# Tuning a helical minibinder against flagellar FliJ

The target is FliJ from Cellvibrionales, a protein of the bacterial flagellar export machinery. The site lies along its helices, where a strip of aromatic and aliphatic side chains runs between charged and polar edges.

Target sequence: MKSVWTVLLTKAERAVRVAQQKLADAQQKKNLALERSEKLDSMLTEYSNQLRDVQLRSHHTREVGNYQQFIFQLQAMKVRSKQEMNVLDEVCVKARKIMLTREHERLKIELLAQREREKFEVEALAFENSEIESGALQQFNLKARG

Starting binder, 69 residues: SKKIEELKERIKRLEASLKRLKELWELFVPAGDGESVKPLEPMIKFQKRVLKDAKKELKEEKKKEKKKK

Predicted structure:
Amino acid sequence: MKSVWTVLLTKAERAVRVAQQKLADAQQKKNLALERSEKLDSMLTEYSNQLRDVQLRSHHTREVGNYQQFIFQLQAMKVRSKQEMNVLDEVCVKARKIMLTREHERLKIELLAQREREKFEVEALAFENSEIESGALQQFNLKARG
Amino acid sequence: SKKIEELKERIKRLEASLKRLKELWELFVPAGDGESVKPLEPMIKFQKRVLKDAKKELKEEKKKEKKKK
């Protein structure tokens, strides 16, 4: 027989797994955004160094202009990446809160199910002892008549 | 030659720079954000051209040194 507690626990466990997957997906997106931001910083440093080298080695204004344009574009990309990371951080915070709520709900159901099981075991033992006493009393009564 | 060694070092740095730029491009492709990758394409083209010119300069410098001998 399938108990109400088995159904409730199964449902709660599924909710935890769904929330865990959503948190993992959000964390993966945040980690990718962090890696993009780190590589943008590295590329900004690289192009700043190349600009300095061109200015020391050459009077060619076209190459200087290209490096300046690219540095500006990399800086704009970095601002956008930082904004994306802030959004993703908020998504991760919310997903973590939901996961913890689902874990708490599952633990409550487990506790209630354990309390019900323990109560049933105590009542079953008490009933078994009562059957032993009734049987002994009835056997005693039959013997006395006999 | 000192100049040939300097050119070899510059080419090595340019190759590393191009590798970093391609890695950055690949990190934006899975996001599906075409606007974010758009500035990287001309940067990659430019870096490839700078690298090609540096390799050509090295080849010419090796010719000069061989001719001197």
């Amino acid at each position: 027989m399938k108990s109400v507690w088995t159904v409730l626990l199964t449902k709660a466990e599924r909710a935890v797994r769904v929330a865990q997957q959503k948190l993992a997906d959000a964390q993966q997106k945040k980690n990718l955004a962090l890696e993009r931001s780190e590589k943008l910083d590295s590329m900004l440093t690289e192009y700043s160094n190349q600009l300095r080298d061109v200015q020391l080695r050459s009077h060619h204004t076209r190459e200087v202009g290209n490096y300046q344009q690219f540095i500006f574009q990399l800086q704009a990309m970095k601002v956008r990446s930082k904004q994306e990371m802030n959004v993703l951080d908020e998504v991760c915070v919310k997903a973590r809160k939901i996961m913890l709520t689902r874990e708490h709900e599952r633990l409550k159901i487990e506790l209630l199910a354990q309390r019900e099981r323990e109560k049933f075991e105590v009542e079953a033992l008490a009933f078994e002892n009562s059957e032993i006493e009734s049987g002994a009393l009835q056997q005693f009564n039959l013997k006395a008549r006999g | 030659s000192k100049k040939i060694e300097e050119l070899k070092e510059r080419i090595k740095r340019l190759e590393a720079s191009l590798k970093r730029l391609k890695e950055l491009w690949e990190l934006f492709v899975p996001a599906g954000d075409g606007e974010s990758v758009k500035p990287l394409e001309p940067m990659i083209k430019f870096q490839k051209r700078v690298l090609k010119d540096a390799k050509k300069e090295l080849k010419e410098e090796k010719k000069k040194e061989k001719k001197k001998k």

The strip includes target Leu40, Met43, Tyr47, Phe70, Leu74 and Met77, with target Arg36, Lys39, Glu46 and Gln50 along its border. The binder's first helix mainly follows the target from Glu35 to Arg57, while its second mainly covers target Glu63 to Met77. All structures here are computed, so read every effect on binding as a prediction rather than a measurement. Each mutant is made from, and compared with, the working design, meaning the best one so far.

## 1. R10E and L21Y

R10E and L21Y, both in the first helix, give a large predicted loss. Binder Arg10 sat against the like-charged target Arg57, but Glu10 finds no steady partner. Binder Leu21 rested on target Met43, which Tyr21 only grazes, and the pose shifts. The bulkier ring may fit poorly, though the two edits cannot be separated.

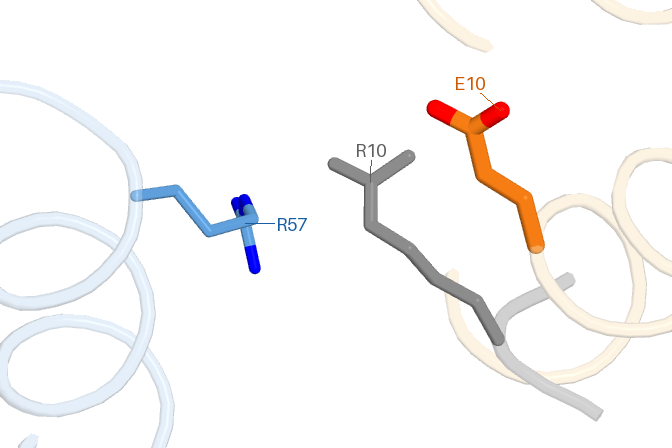
R10E beside target Arg57, with the old side chain in gray, the new one in orange and target residues in blue. Dashes in these pictures mark polar contacts in a single prediction; the description keeps to bonds found in a majority of the models.

## 2. L24Y

L24Y alone causes a large predicted loss. In the first helix, binder Leu24 lies against target Lys39 and Leu40. Tyr24 keeps the lysine but trades target Leu40 for Arg36 and Met43. Nearby, binder Glu23 loses its salt bridge to target Lys39, and binder Leu27 its backbone hydrogen bond to target Arg36. Tyrosine seems too big to sit here without disturbing its neighbors.

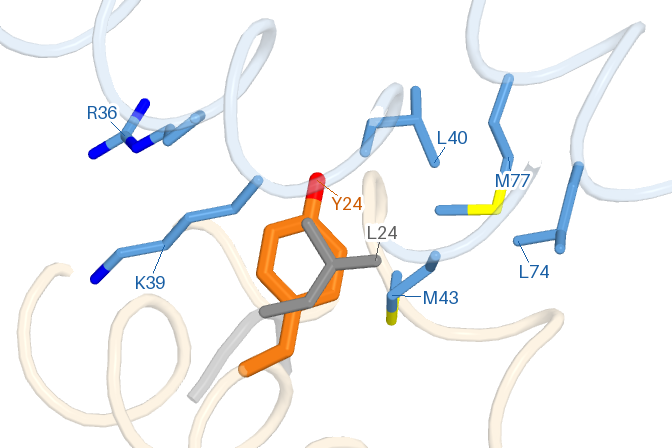
L24Y among target Arg36, Lys39, Leu40 and Met43.

## 3. L24N and F46Y

Pairing L24N with F46Y brings a large predicted loss. Binder Asn24 touches target Met43 instead of Lys39 and Leu40. On the second helix, binder Phe46 spanned target Glu63, Asn66, Tyr67 and Phe70, of which Tyr46 retains only Tyr67. Both edits add polar groups, which are costly to bury without hydrogen-bond partners, so either could be responsible.

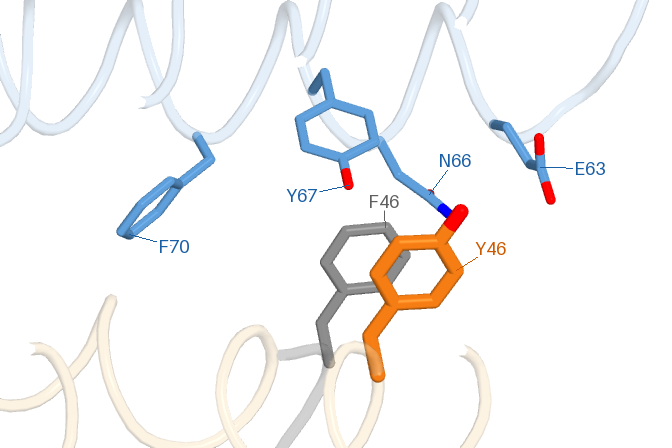
F46Y with target Glu63, Asn66, Tyr67 and Phe70.

## 4. L27E and M43I

For L27E with M43I, the predicted loss is large. In the first helix, binder Glu27 forms a salt bridge with target Lys39 but gives up the leucine's contacts with target Glu35 and Arg36. Binder Glu23 loses its own bridge to that lysine, so one ion pair merely replaces another. In the second helix, binder Ile43 keeps the methionine's partners, target Tyr47, Phe70 and Leu74, although its branched shape could still carry a cost.

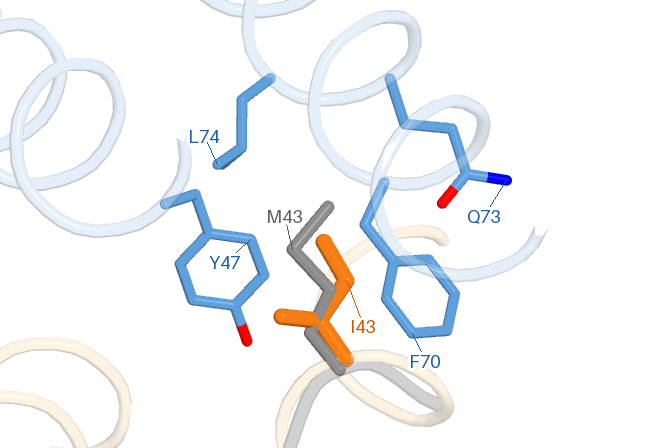
M43I against target Tyr47, Phe70 and Leu74.

## 5. E23H and L24E

E23H plus L24E leads to a predicted loss. Binder His23 has no stable contact to replace the salt bridge with target Lys39. Binder Glu24 reaches target Lys39 and Met43 but leaves target Leu40. Moving the negative charge from the rim toward the hydrophobic strip is probably a poor trade.

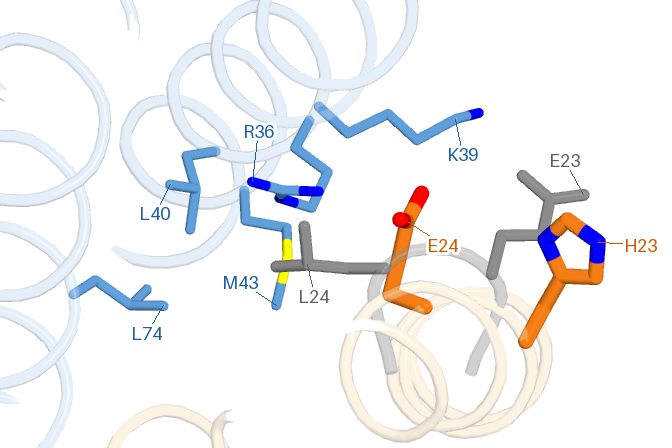
L24E and E23H near target Lys39, Leu40 and Met43.

## 6. L40Q

The single edit L40Q produces a large predicted loss. Binder Leu40, in the second helix, sat on target Met77, whereas Gln40 just brushes target Phe70. Binder Pro39 also leaves target Met77, and binder Met43 leaves target Leu74. Glutamine is close to leucine in size, which suggests that this patch needs a nonpolar partner.

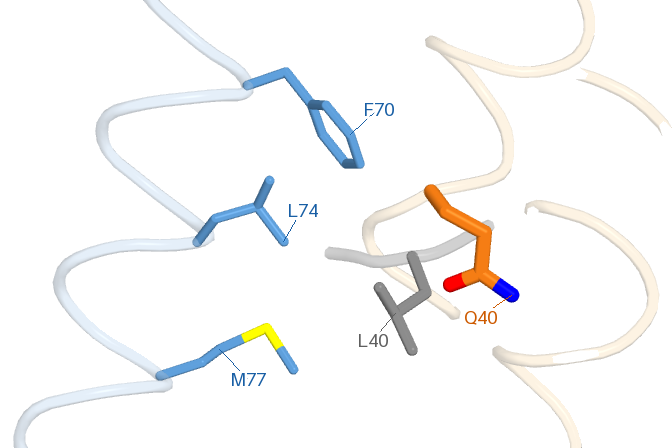
L40Q with target Phe70, Leu74 and Met77.

## 7. L40S and M43Y

A large predicted loss follows from L40S with M43Y. The binder cannot be placed reliably, so there are no new contacts to interpret. The original side chains covered target Met77, Tyr47, Phe70 and Leu74. A small polar serine might leave a gap there, while a rigid tyrosine might crowd the space that methionine filled.

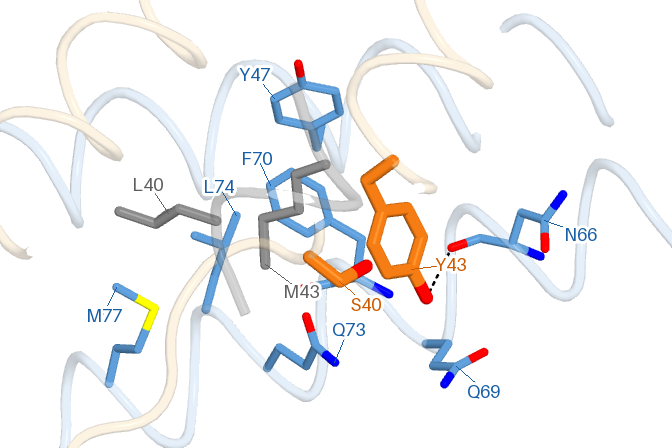
M43Y and L40S with target Tyr47, Phe70, Leu74 and Met77.

## 8. L21I and F28H

L21I and F28H together give a predicted loss. Binder Ile21 still meets target Met43. Late in the first helix, binder Phe28 linked target Arg36 and Met77, but the smaller, more polar His28 reaches only the arginine. Binder Leu27 also loses its backbone hydrogen bond. Uncovering target Met77 is a plausible cause, though not an isolated one.

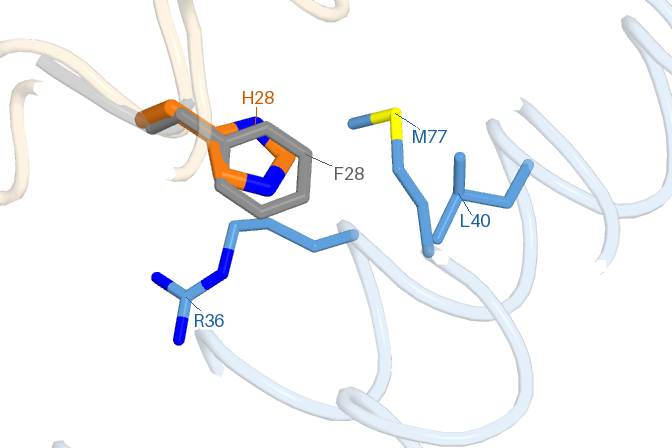
F28H near target Arg36, Leu40 and Met77.

## 9. P39T

P39T yields a predicted gain and becomes the working design. Binder Thr39 touches target Gln73 and Met77 just as the proline did, so the contacts do not explain the result. One possibility is that removing proline's backbone constraint lets the early part of the second helix settle better.

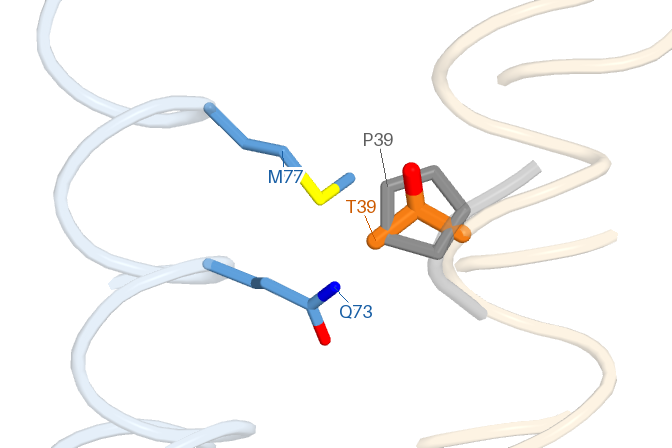
P39T against target Gln73 and Met77.

## 10. R20K and P42D

Adding R20K and P42D brings a predicted gain, and both join P39T in the working design. In the first helix, binder Lys20 hydrogen-bonds to target Ser42, replacing the arginine's salt bridge with target Glu46. In the second, binder Asp42 rests on target Phe70, which the proline only skimmed in the previous working design.

Elsewhere, binder Asp33 in the loop pairs with target Arg80, binder Ser36 meets target Met77, and binder Leu24 reaches target Met43. Removing another helical proline may allow this adjustment, but neither edit can take sole credit.

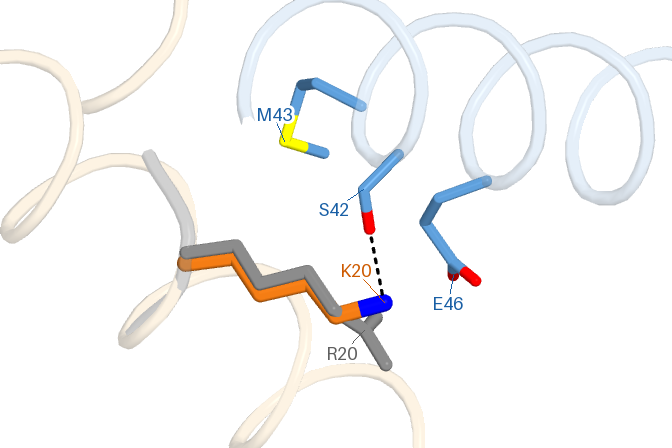
R20K beside target Ser42, Met43 and Glu46.

## 11. L14Y and F28W

With L14Y and F28W, predicted binding is about unchanged, and neither is kept. Binder Leu14, in the first helix, hardly reached target Gln50, while Tyr14 hydrogen-bonds to target Glu63. Binder Trp28 covers target Arg36, Leu40 and Met77, as Phe28 now does. Binder Arg13 swaps a salt bridge with target Asp53 for one with target Glu63, so the polar changes may simply cancel.

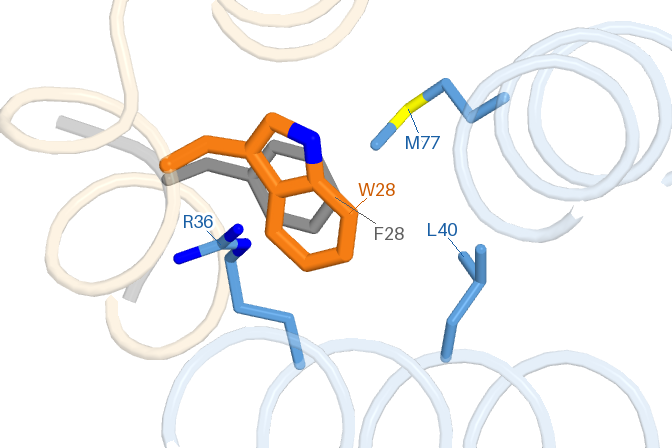
F28W against target Arg36, Leu40 and Met77.

## 12. F46A

F46A results in a predicted loss. In the working design, binder Phe46 nestles among target Tyr47, Asn66, Tyr67 and Phe70, and alanine reaches only the last of these. New salt bridges appear, from binder Arg10 to target Glu63 and from binder Lys20 to target Glu46, but they apparently cannot replace a ring inside this aromatic cluster.

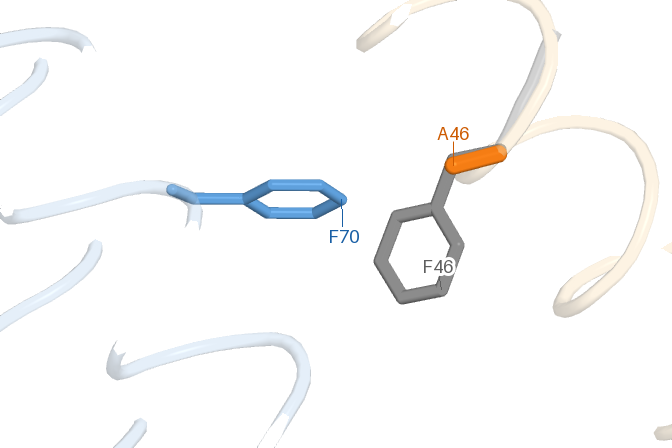
F46A beside target Phe70, with the old binder laid onto the new pose.

## 13. F28I and F46T

Combining F28I with F46T gives a predicted loss. Binder Ile28 holds target Arg36 but lets go of target Leu40 and Met77, binder Thr46 retains only target Phe70, and the binder shifts. These short, branched side chains probably lack the reach of the rings they replace.

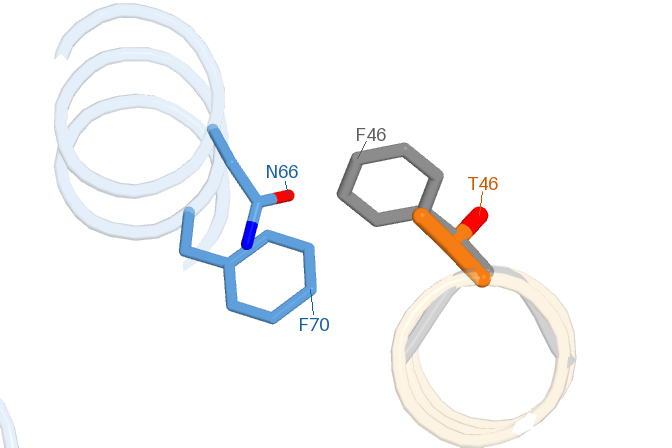
F46T near target Asn66 and Phe70, with the old binder superimposed on the new pose.

## 14. K20R and D53N

K20R with D53N leaves the prediction about level, so the working design stands. Binder Arg20 recovers its salt bridge to target Glu46 in place of the bond to target Ser42. In the second helix, binder Asn53 removes a negative charge near target Glu63. Both look helpful, but binder Glu23 loses its bridge to target Lys39. The result hints that lysine is not essential at binder position 20.

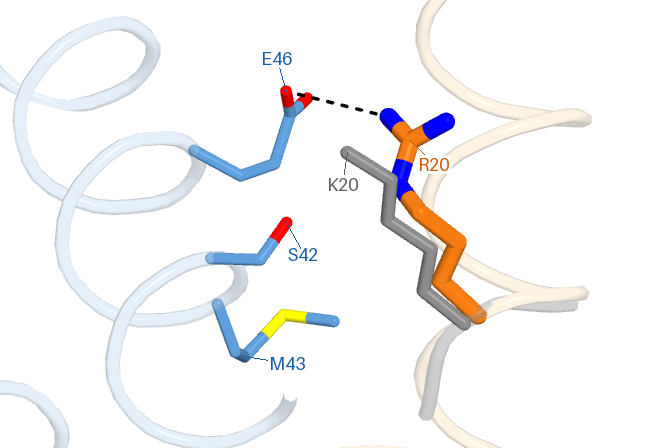
K20R beside target Ser42, Met43 and Glu46.

## 15. L24E and F28D

L24E and F28D cause a large predicted loss. Binder Glu24 keeps target Lys39 and Met43 but loses target Leu40, and binder Asp28 makes no lasting contact at all. Target Arg36 and Lys39 might seem to invite acids, yet the surface beside them is hydrophobic, and stripping water from carboxylates there is likely expensive.

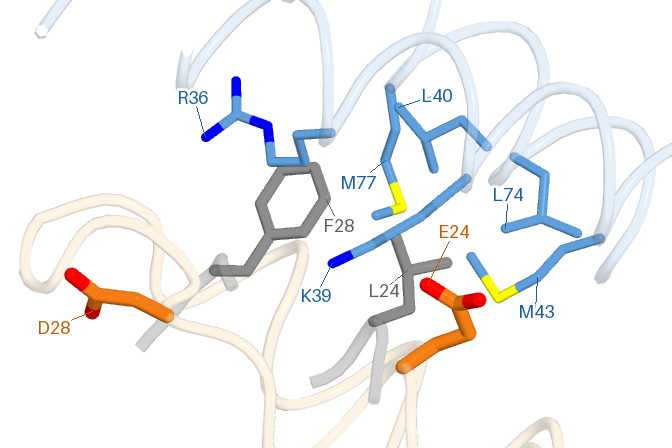
L24E and F28D with target Arg36, Lys39, Leu40, Met43 and Met77.

## 16. E23I and E57R

E23I plus E57R is predicted to be roughly neutral and is not carried forward. Binder Ile23 only grazes target Lys39, without the salt bridge. In the second helix, the binder's new Arg57 puts a like charge near the target's Arg57, which the glutamate scarcely touched. Both changes look unfavorable, so their tolerance suggests that water screens these peripheral charges.

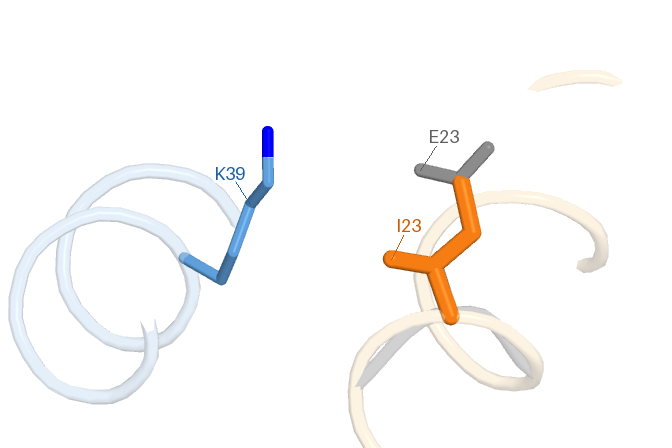
E23I next to target Lys39.

## 17. L14Y

On its own, L14Y makes no appreciable predicted difference, and the leucine stays. Binder Tyr14 lies more fully against target Gln50, but binder Gln47 loses its hydrogen bond to that residue, and binder Leu21 comes off target Tyr47. The added contact seems to be paid for nearby.

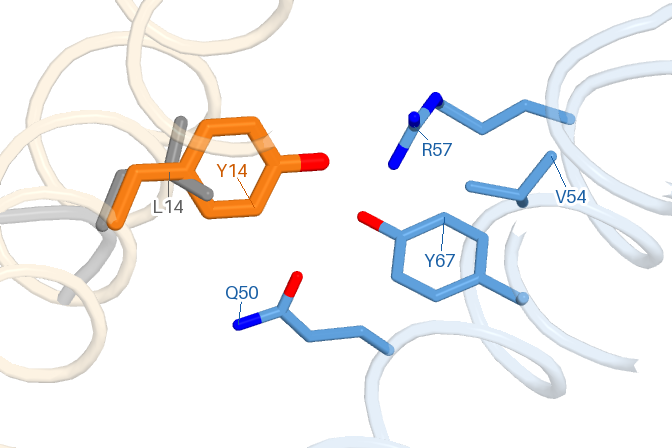
L14Y among target Gln50, Val54, Arg57 and Tyr67.

## 18. F28W

F28W alone shows neither a predicted gain nor a loss, so phenylalanine remains. Binder Trp28 has the same partners, target Arg36, Leu40 and Met77. There appears to be room for a larger aromatic ring, but little extra for it to grip.

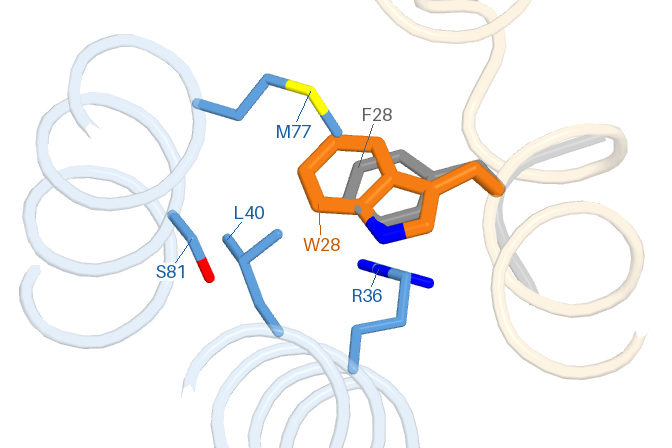
F28W with target Arg36, Leu40, Met77 and Ser81.

## 19. A31L

After A31L, predicted binding stays about the same, and the edit is not kept. At the end of the first helix, binder Leu31 leans on target Arg36, which alanine hardly reached. Contact with a flexible, charged side chain at the edge of the site probably adds little.

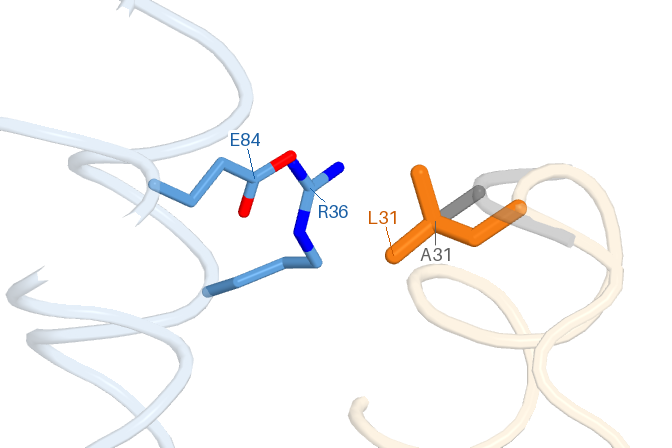
A31L near target Arg36 and Glu84.

## The best design and what FliJ wants

The best design is mutant 10, which carries R20K, P39T and P42D. It shows a predicted gain over the start, and its interface is modeled with confidence.

Final sequence: SKKIEELKERIKRLEASLKKLKELWELFVPAGDGESVKTLEDMIKFQKRVLKDAKKELKEEKKKEKKKK

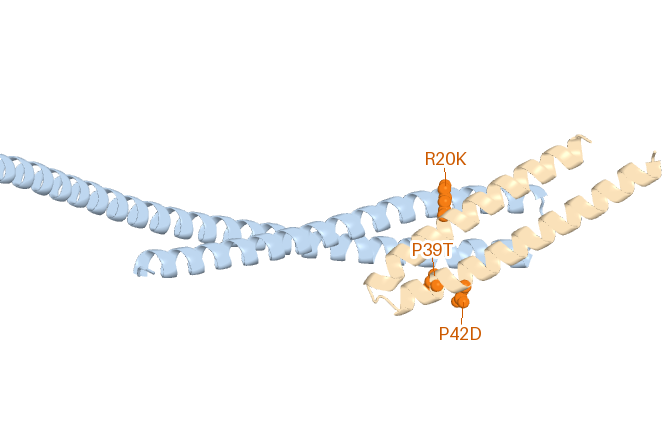
The final complex, with the target in pale blue, the binder in pale orange and the side chains changed by R20K, P39T and P42D as orange spheres.

The predictions favor a well-fitted hydrophobic face spread across both binder helices. Single edits give the clearest evidence for binder Leu24 against target Lys39, Leu40 and Met43, binder Leu40 against target Met77, and binder Phe46 among target Tyr47, Tyr67 and Phe70. Binder position 28 accepts phenylalanine or tryptophan, either of which spans target Arg36, Leu40 and Met77. Binder Leu21, Leu27 and Met43 complete the face and look worth keeping, although they change only in paired edits.

Early in the binder's second helix, the predictions prefer threonine to proline at position 39, and they favor Asp42 when it arrives with Lys20. The rim is more forgiving: extra bulk at binder positions 14 and 31, or the paired charge changes at 20 and 53 or at 23 and 57, leave predicted binding about level.

The edits to avoid, on these predictions, are polar or acidic side chains at binder positions 24, 28 and 40, tyrosine at 24, and small side chains at 46. Keep the target's hydrophobic strip covered with nonpolar side chains of matching size, and do not expect a new salt bridge to make up for lost packing.